# Designing a minibinder for 3-hydroxyanthranilate 3,4-dioxygenase

The target is 3-hydroxyanthranilate 3,4-dioxygenase from Araneoidea, possibly just one domain of it.

Target sequence: MIKLEGIYQSSTKQFWGQIYVLGKGVHKPDADVPETFLWQIEGESAIKVNEKNYELLQNQTMLIPAGERYLLQADHKSRILSVVMNPV

Starting binder: QLFPDETDREIIRERRKELREFLEDLLNFLEEFGNSAVTKALRALIKFMDKPDVYDEEYMDRAEKYFERFKERNPGAAGLLQLLLFFFRRLLKR

The two are predicted to dock like this:
């Protein structure tokens, strides 16, 4: 599992944008994550949200409410844009 | 601040500038993969985003109409259009 390319952190800290490049592996963010928008740019991923499993096919999106835990898993190269909105 | 005034408009302009910089970085990244439909849609939506000084309910309704039409004509750009709608509702609308 690899966590890689950040695109942008806004200068006012209003939001963060990152692209995760996953090979075979798992990514799990820490607790207390603000509302997160996920966009599967390339490849596909399995995502688990609160014990339910979903697929995130290419170009699909998912909105994870603030405080909800999720886990991303990929078997092949996968690129996912994550945009987190900071509450301020 | 309950009122849209010059201070609120400056805050929105700063947020819009940061968002534009983010979208331009994303556009440059996506051009690396050769997806011209997505990049054309992103450029059009950036221009659409830059027009108003205030993102009120009426403007948001017009934006949603444009997004739905783009989705119908460009299903490969659906993710991008959802991202821009997410930004409009969380970052620019106040």
């Amino acid at each position: 599992m690899i966590k890689l390319e950040g695109i942008y952190q806004s200068s006012t800290k209003q939001f963060w944008g990152q692209i995760y490049v996953l090979g075979k592996g798992v990514h799990k963010p820490d607790a207390d994550v603000p509302e997160t928008f996920l966009w599967q740019i390339e490849g596909e991923s399995a995502i688990k949200v609160n014990e339910k499993n979903y697929e995130l096919l290419q170009n699909q999106t998912m909105l994870i409410p603030a405080g909800e835990r999720y886990l991303l898993q990929a078997d092949h190269k996968s690129r996912i844009l994550s945009v987190v909105m900071n509450p301020v | 601040q309950l009122f849209p005034d010059e201070t609120d408009r400056e805050i929105i302009r700063e947020r819009r500038k940061e968002l534009r910089e983010f979208l331009e970085d994303l556009l440059n990244f996506l051009e690396e993969f050769g997806n011209s439909a997505v990049t054309k849609a992103l450029r059009a939506l950036i221009k659409f985003m830059d027009k108003p000084d205030v993102y009120d309910e009426e403007y948001m309704d017009r934006a949603e109409k444009y997004f739905e039409r783009f989705k119908e004509r460009n299903p490969g750009a659906a993710g991008l259009l959802q991202l821009l709608l997410f930004f409009f509702r969380r970052l620019l609308k106040r």

Every structure and binding effect described here, however believable, is computed rather than measured.

## Helix 4 and the target's strands

Q: What do L80I, Q82N, F86W and F87M do in the binder's helix 4?

A: Predicted affinity is higher, and this variant becomes the template for further swaps. Ile80 keeps its place on target Trp39, while the shorter Asn82 only grazes target Phe37 and Thr61. Trp86 inherits the contacts with target Glu35, Phe37, Leu63, Val83 and Met85, and Met87 those with target Phe15, Val83 and Met85. A broader ring beside a flexible chain may fit this largely nonpolar surface better, though no single swap can be credited.

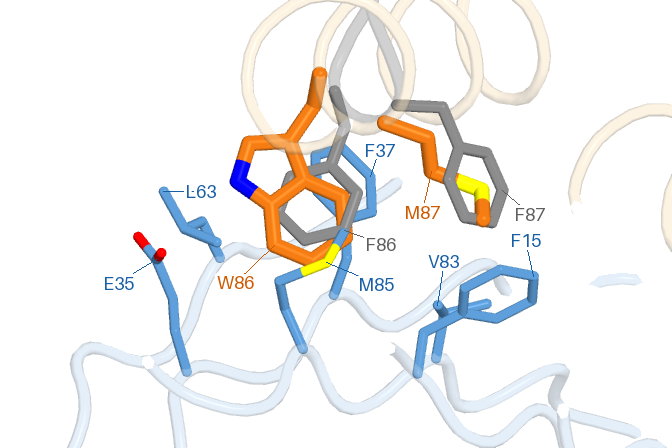
F86W and F87M near target Phe15, Phe37, Val83 and Met85, with old side chains gray, new ones orange and target residues blue. The close-ups each come from a single predicted structure, whose polar contacts are dashed; some don't hold up in repeat predictions, and the text doesn't count them.

Q: How does the template respond to F22E in helix 1 and W86L in helix 4?

A: The variant underperforms in silico. Phe22 lies on target Tyr8, Phe15, Leu81 and Val83. In a shifted pose, Glu22 keeps only Phe15 of these and hydrogen-bonds to target Ser10 and Thr12. Leu86 loses target Glu35 and Val83. The new polar bonds apparently do not repay the lost aromatic packing.

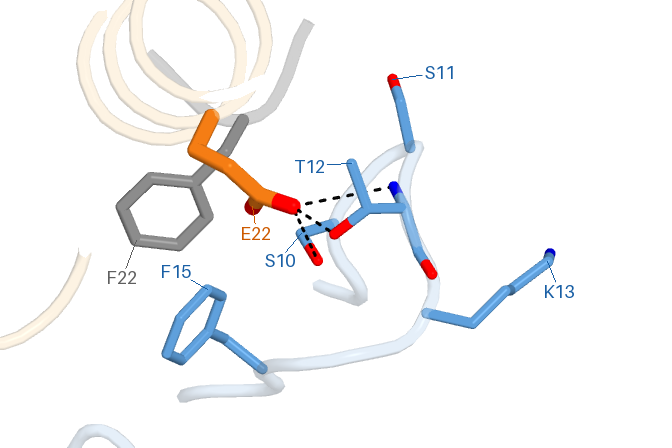
F22E near target Ser10, Thr12 and Phe15, with the old binder overlaid on the new pose.

## Hydrophobic positions along helices 1 and 4

Q: What follows from L26A and F33V, both in helix 1?

A: Predicted affinity is much lower. Leu26 rests on target Leu81 and Phe33 on target Arg79, but neither replacement holds a steady contact. Both are probably too short to reach.

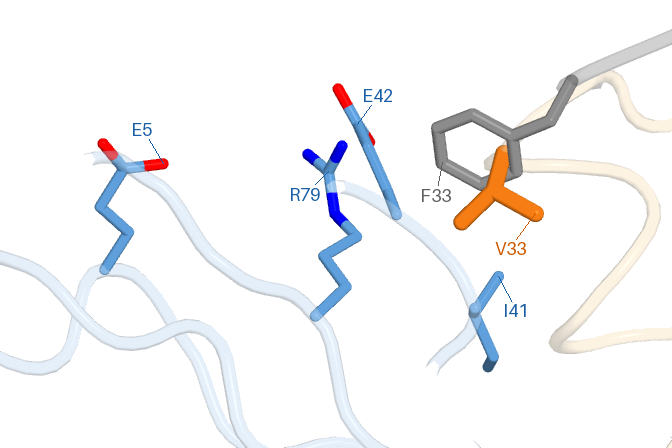
F33V with target Glu5, Ile41 and Arg79.

Q: And L83Y with L91Y, in helix 4?

A: These swaps are expected to reduce affinity sharply. In the template, Leu83 meets target Phe37 and Val83, and Leu91 meets target Phe15 and Met85. The variant yields no reliable binding arrangement, so crowding by the larger, hydroxyl-bearing rings is only a guess.

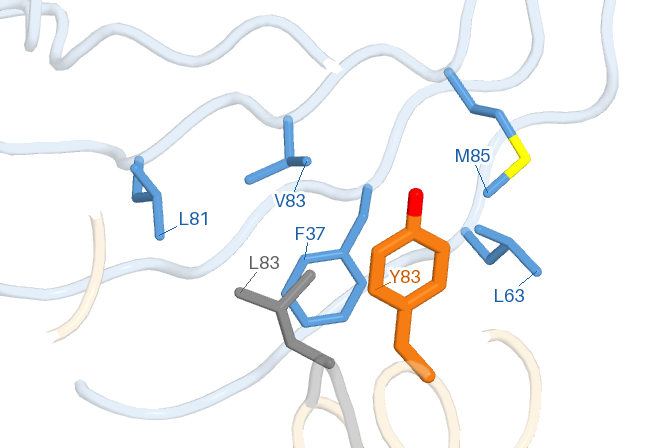
L83Y with target Phe37, Leu81 and Val83.

Q: What happens with R90F and L91F near the end of helix 4?

A: Predicted affinity is lower. Phe90 still touches target Met85 but cannot make Arg90's salt bridge to target Glu35. Phe91 has the same partners as the leucine. The added bulk seems a poor exchange for the charge pair.

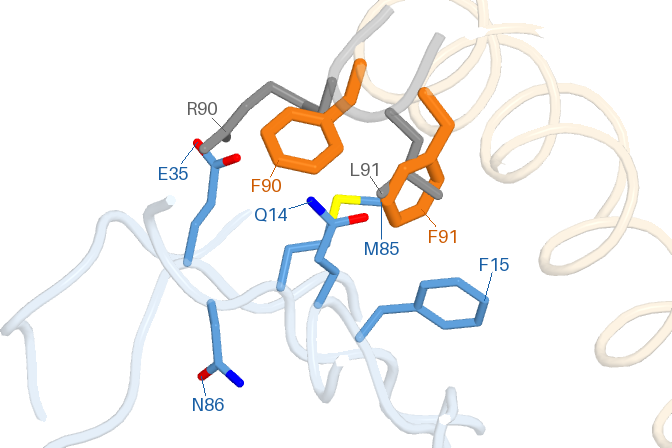
R90F and L91F beside target Phe15, Glu35 and Met85.

Q: How do E18A, K40N, R90K and L91A fare together?

A: They underperform the template in silico. Ala18, in helix 1, gives up Glu18's hydrogen bonds to the target loop of Ser10, Ser11 and Thr12. Ala91 leaves target Met85 and hardly reaches target Phe15. Lys90 preserves the salt bridge, and position 40 in helix 2 has no steady target contact either way, so the alanines are the likelier cause.

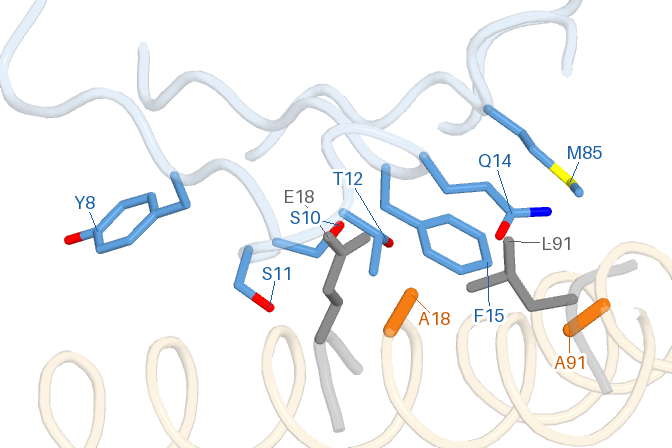
E18A and L91A with target Ser10, Ser11, Thr12, Phe15 and Met85.

Q: What if L26A is paired with M87F, which restores the starting residue at 87?

A: Predicted affinity is far lower. Ala26 trades target Leu81 for target Tyr8, and Phe87 keeps target Phe15 and Met85 but misses target Val83. Binder Leu30 also parts from target Trp39. Both variants with Ala26 lose heavily, suggesting that leucine's reach matters, although neither tests it alone.

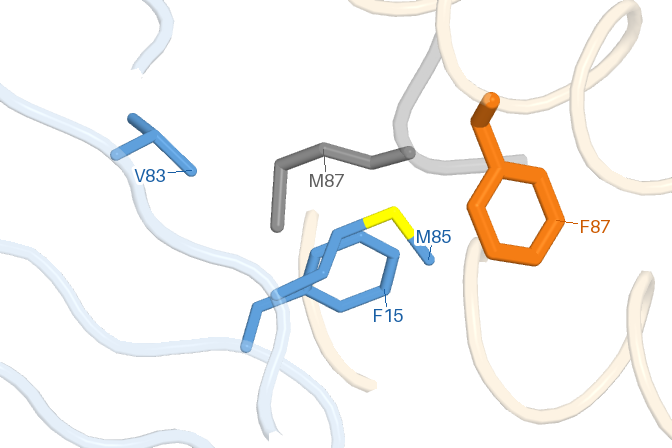
M87F with target Phe15, Val83 and Met85.

Q: What comes of F22L in helix 1 with L83M in helix 4?

A: The pair is expected to reduce affinity greatly. The pose moves, and Leu22 retains only target Phe15, losing target Tyr8, Leu81 and Val83. Met83 keeps the leucine's partners and adds target Leu81. Being hydrophobic may not be enough at 22, where a ring spans more of the surface.

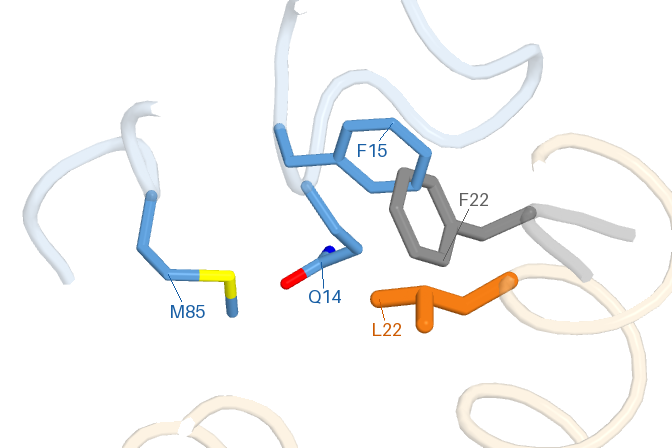
F22L near target Gln14, Phe15 and Met85, with the old binder superimposed on the new pose.

Q: And if L83M accompanies F29E in helix 1?

A: This variant underperforms badly in silico. Phe29 covers target Glu5, Ile19 and Arg79, whereas Glu29 touches target Tyr8 instead. Met83 exchanges target Val83 for Leu81. An acid is plausibly ill-suited to a site bordered by target Glu5 and Ile19, but the methionine may share the blame.

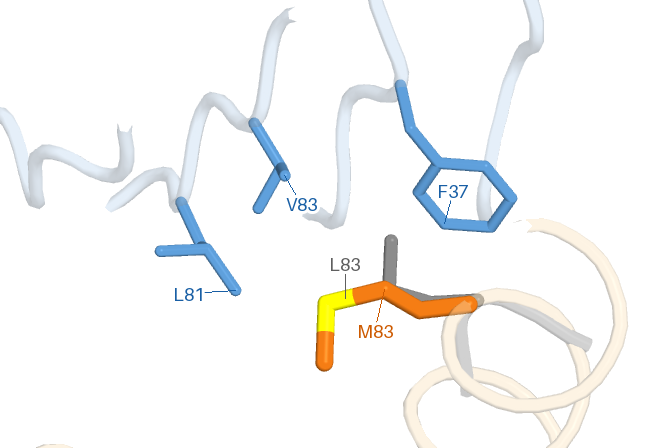
L83M with target Phe37, Leu81 and Val83.

## The target's loop around Thr12 and Gln14

Q: What is the effect of R15Q and E18D in helix 1, with G79S and I80E in helix 4?

A: Predicted affinity is much lower. Gln15 stays on target Gln14, but the shorter Asp18 bonds to target Thr12, Lys13 and Gln14, abandoning Ser10 and Ser11. Ser79, like the glycine, only brushes the target. Glu80 sets a charge against target Trp39, probably a costly place for one, and binder Arg90 loses its salt bridge.

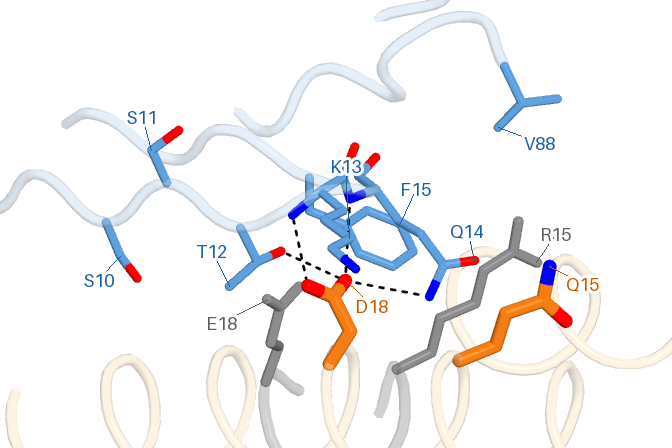
E18D and R15Q along the target stretch from Ser10 to Phe15.

Q: What do R15N and L91M bring?

A: The variant underperforms in silico. Asn15 still hydrogen-bonds to target Gln14, though without the arginine's packing, and Met91 keeps target Phe15 and Met85. Such small contact changes do not clearly explain the result.

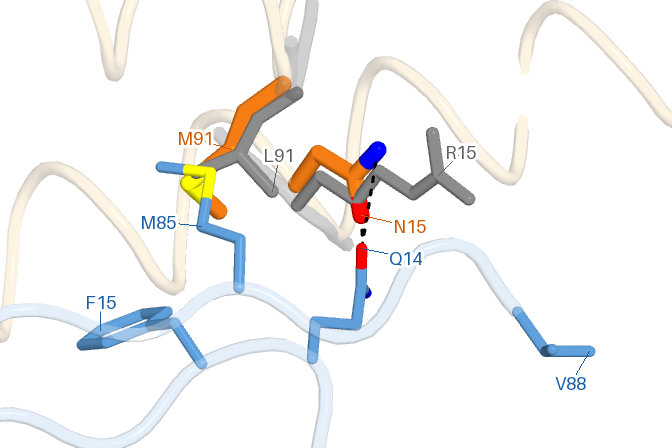
R15N and L91M with target Gln14, Phe15, Met85 and Val88.

## Helix 1 and its neighbours

Q: What about F29Y in helix 1, with Y66F in helix 3?

A: These swaps are expected to enhance affinity, and both enter the template. Tyr29 keeps a ring on target Ile19 and Arg79, reaches target Ile7, and hydrogen-bonds to target Glu5 and Arg79. Its hydroxyl seems well matched to this charged rim. Position 66 has no steady target contact before or after, though it could act through the binder's fold.

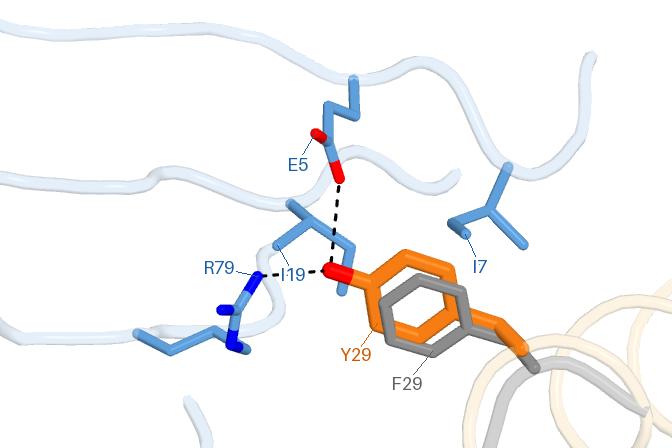
F29Y among target Glu5, Ile7, Ile19 and Arg79.

Q: How do L26D and L30M, a helical turn apart, compare with this template?

A: Predicted affinity is far lower. The template's Leu26 sits on target Leu81, and its Leu30 on target Trp39 and Ile41. No dependable pose emerges for the variant. Burying an aspartate against a leucine is a plausible cause, but there are no trustworthy contacts to confirm it.

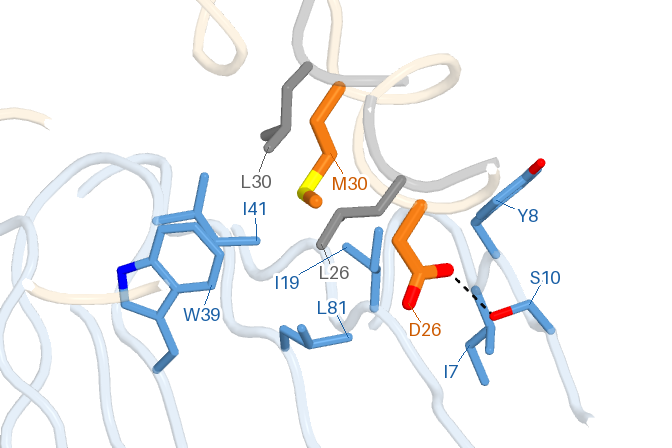
L26D and L30M with target Trp39, Ile41 and Leu81.

Q: What results from F33D together with L91A?

A: The combination is expected to reduce affinity. Asp33 replaces ring packing on target Arg79 with a salt bridge. Ala91 again loses target Met85 and only skims target Phe15. That lost packing may outweigh the new charge pair, but this variant cannot separate them.

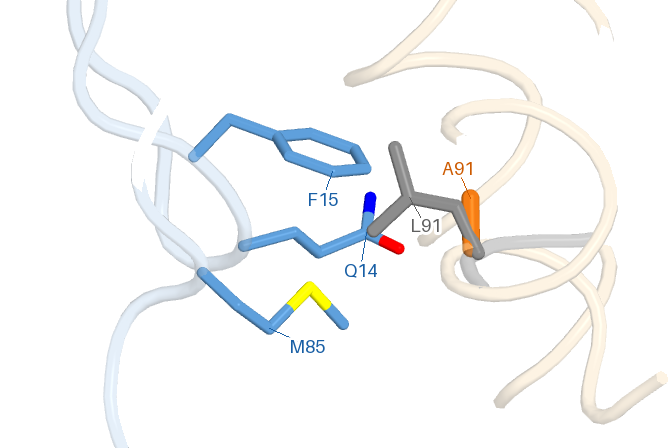
L91A beside target Gln14, Phe15 and Met85.

Q: Where do E18V in helix 1 and G79R in helix 4 lead?

A: Predicted affinity is lower. Val18 lies against target Tyr8, Ser10 and Phe15 but makes none of the glutamate's hydrogen bonds. Arg79 of the binder reaches target Gln60, whereas the glycine only brushed the surface. As with Ala18, nonpolar contact seems a poor substitute for bonding to the loop.

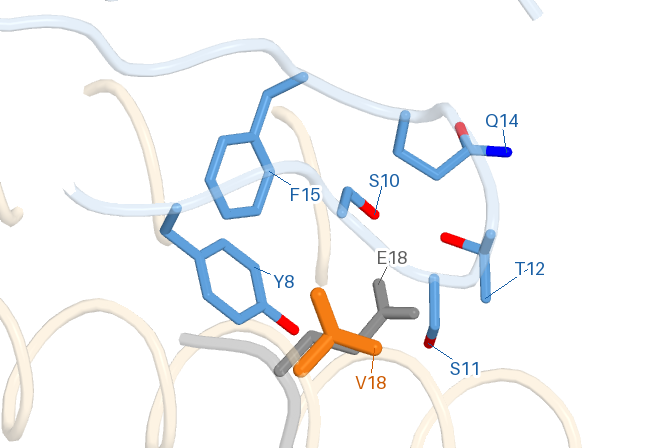
E18V with target Tyr8, Ser10, Ser11, Thr12 and Phe15.

Q: What is the outcome of R15A in helix 1 with A77E, in the loop before helix 4?

A: The variant underperforms by a wide margin in silico. Ala15 loses Arg15's hydrogen bond to target Gln14 and its contact with target Val88. Ala77 grazes target Asn59, while Glu77 finds no steady partner. Binder Glu18 also lets go of the backbone of target Ser11 and Thr12, so Arg15 may help hold helix 1 against that loop.

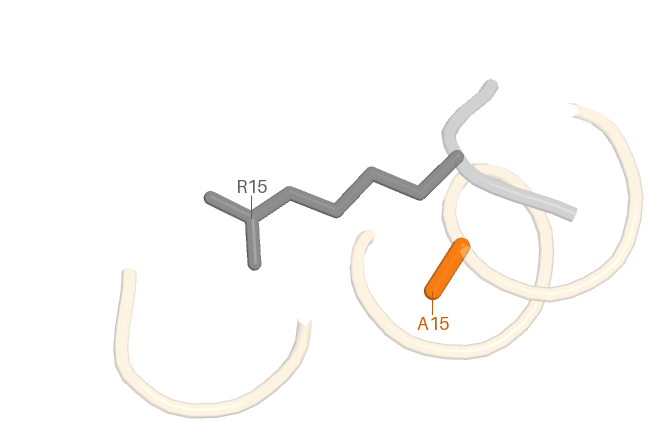
R15A with the old binder overlaid on the new pose and no target residue near enough to draw.

Q: How does L30F with F33D, both in helix 1, turn out?

A: It outperforms the template in silico, and both swaps are kept. Phe30 presents a broader nonpolar face to the leucine's partners, target Trp39 and Ile41. Asp33 again forms a salt bridge with target Arg79, and binder Leu83 gains target Leu81. Since Asp33 appears in both a loss and a gain, the difference likely lies in adding Phe30, keeping Leu91, or both.

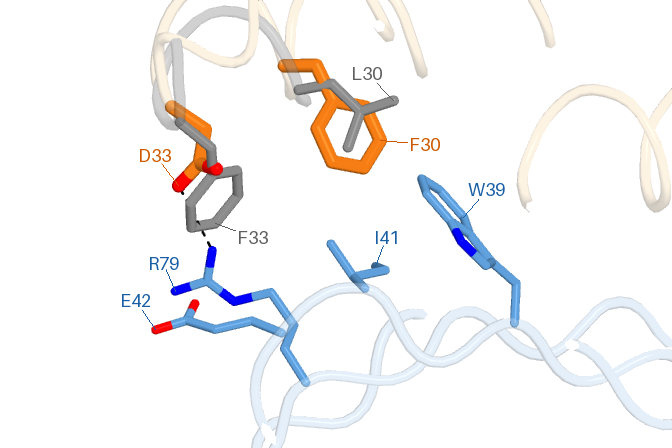
L30F and F33D with target Trp39, Ile41 and Arg79.

## The whole interface

The best design is this last variant, carrying F29Y, L30F, F33D, Y66F, L80I, Q82N, F86W and F87M. Its predicted affinity is far higher than the starting binder's, and its interface is modelled with confidence.

Final binder: QLFPDETDREIIRERRKELREFLEDLLNYFEEDGNSAVTKALRALIKFMDKPDVYDEEYMDRAEKFFERFKERNPGAAGILNLLLWMFRRLLKR

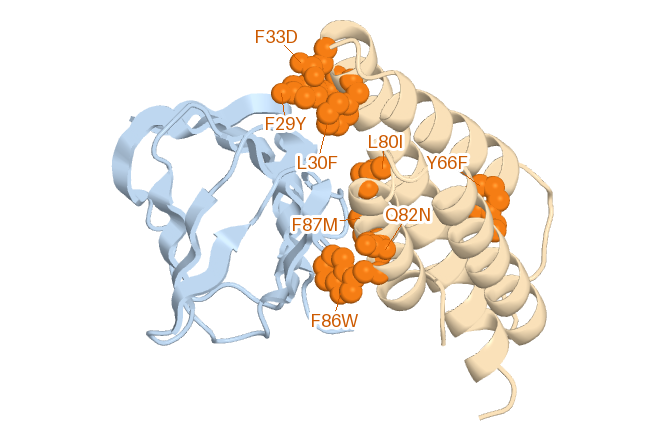
The final complex, with the target pale blue, the binder pale orange and side chains that differ from the start as orange spheres.

The predictions favor broad hydrophobic coverage of the target's strands, though the swaps were always tested in combination. From helix 1, that means aromatic Phe22 over target Tyr8, Phe15, Leu81 and Val83, Leu26 on target Leu81, and Phe30 on target Trp39 and Ile41. From helix 4, it means nonpolar Ile80 on target Trp39, Leu83 and the large Trp86 on target Phe37 and Val83, and Met87 and Leu91 on target Phe15 and Met85.

Around the rim, they favor polar side chains with the right reach and charge: binder Glu18 bonding to the target's Ser10–Thr12 loop, a long Arg15 nearby, Tyr29 linking target Glu5 and Arg79, Asp33 facing target Arg79, and a positive residue at 90 opposite target Glu35.

They disfavor shrinking binder positions 15, 18, 22, 26, 86 or 91, placing acids at 22, 26, 29 or 80, and substituting methionine or aromatic rings for the leucines at 83 and 91.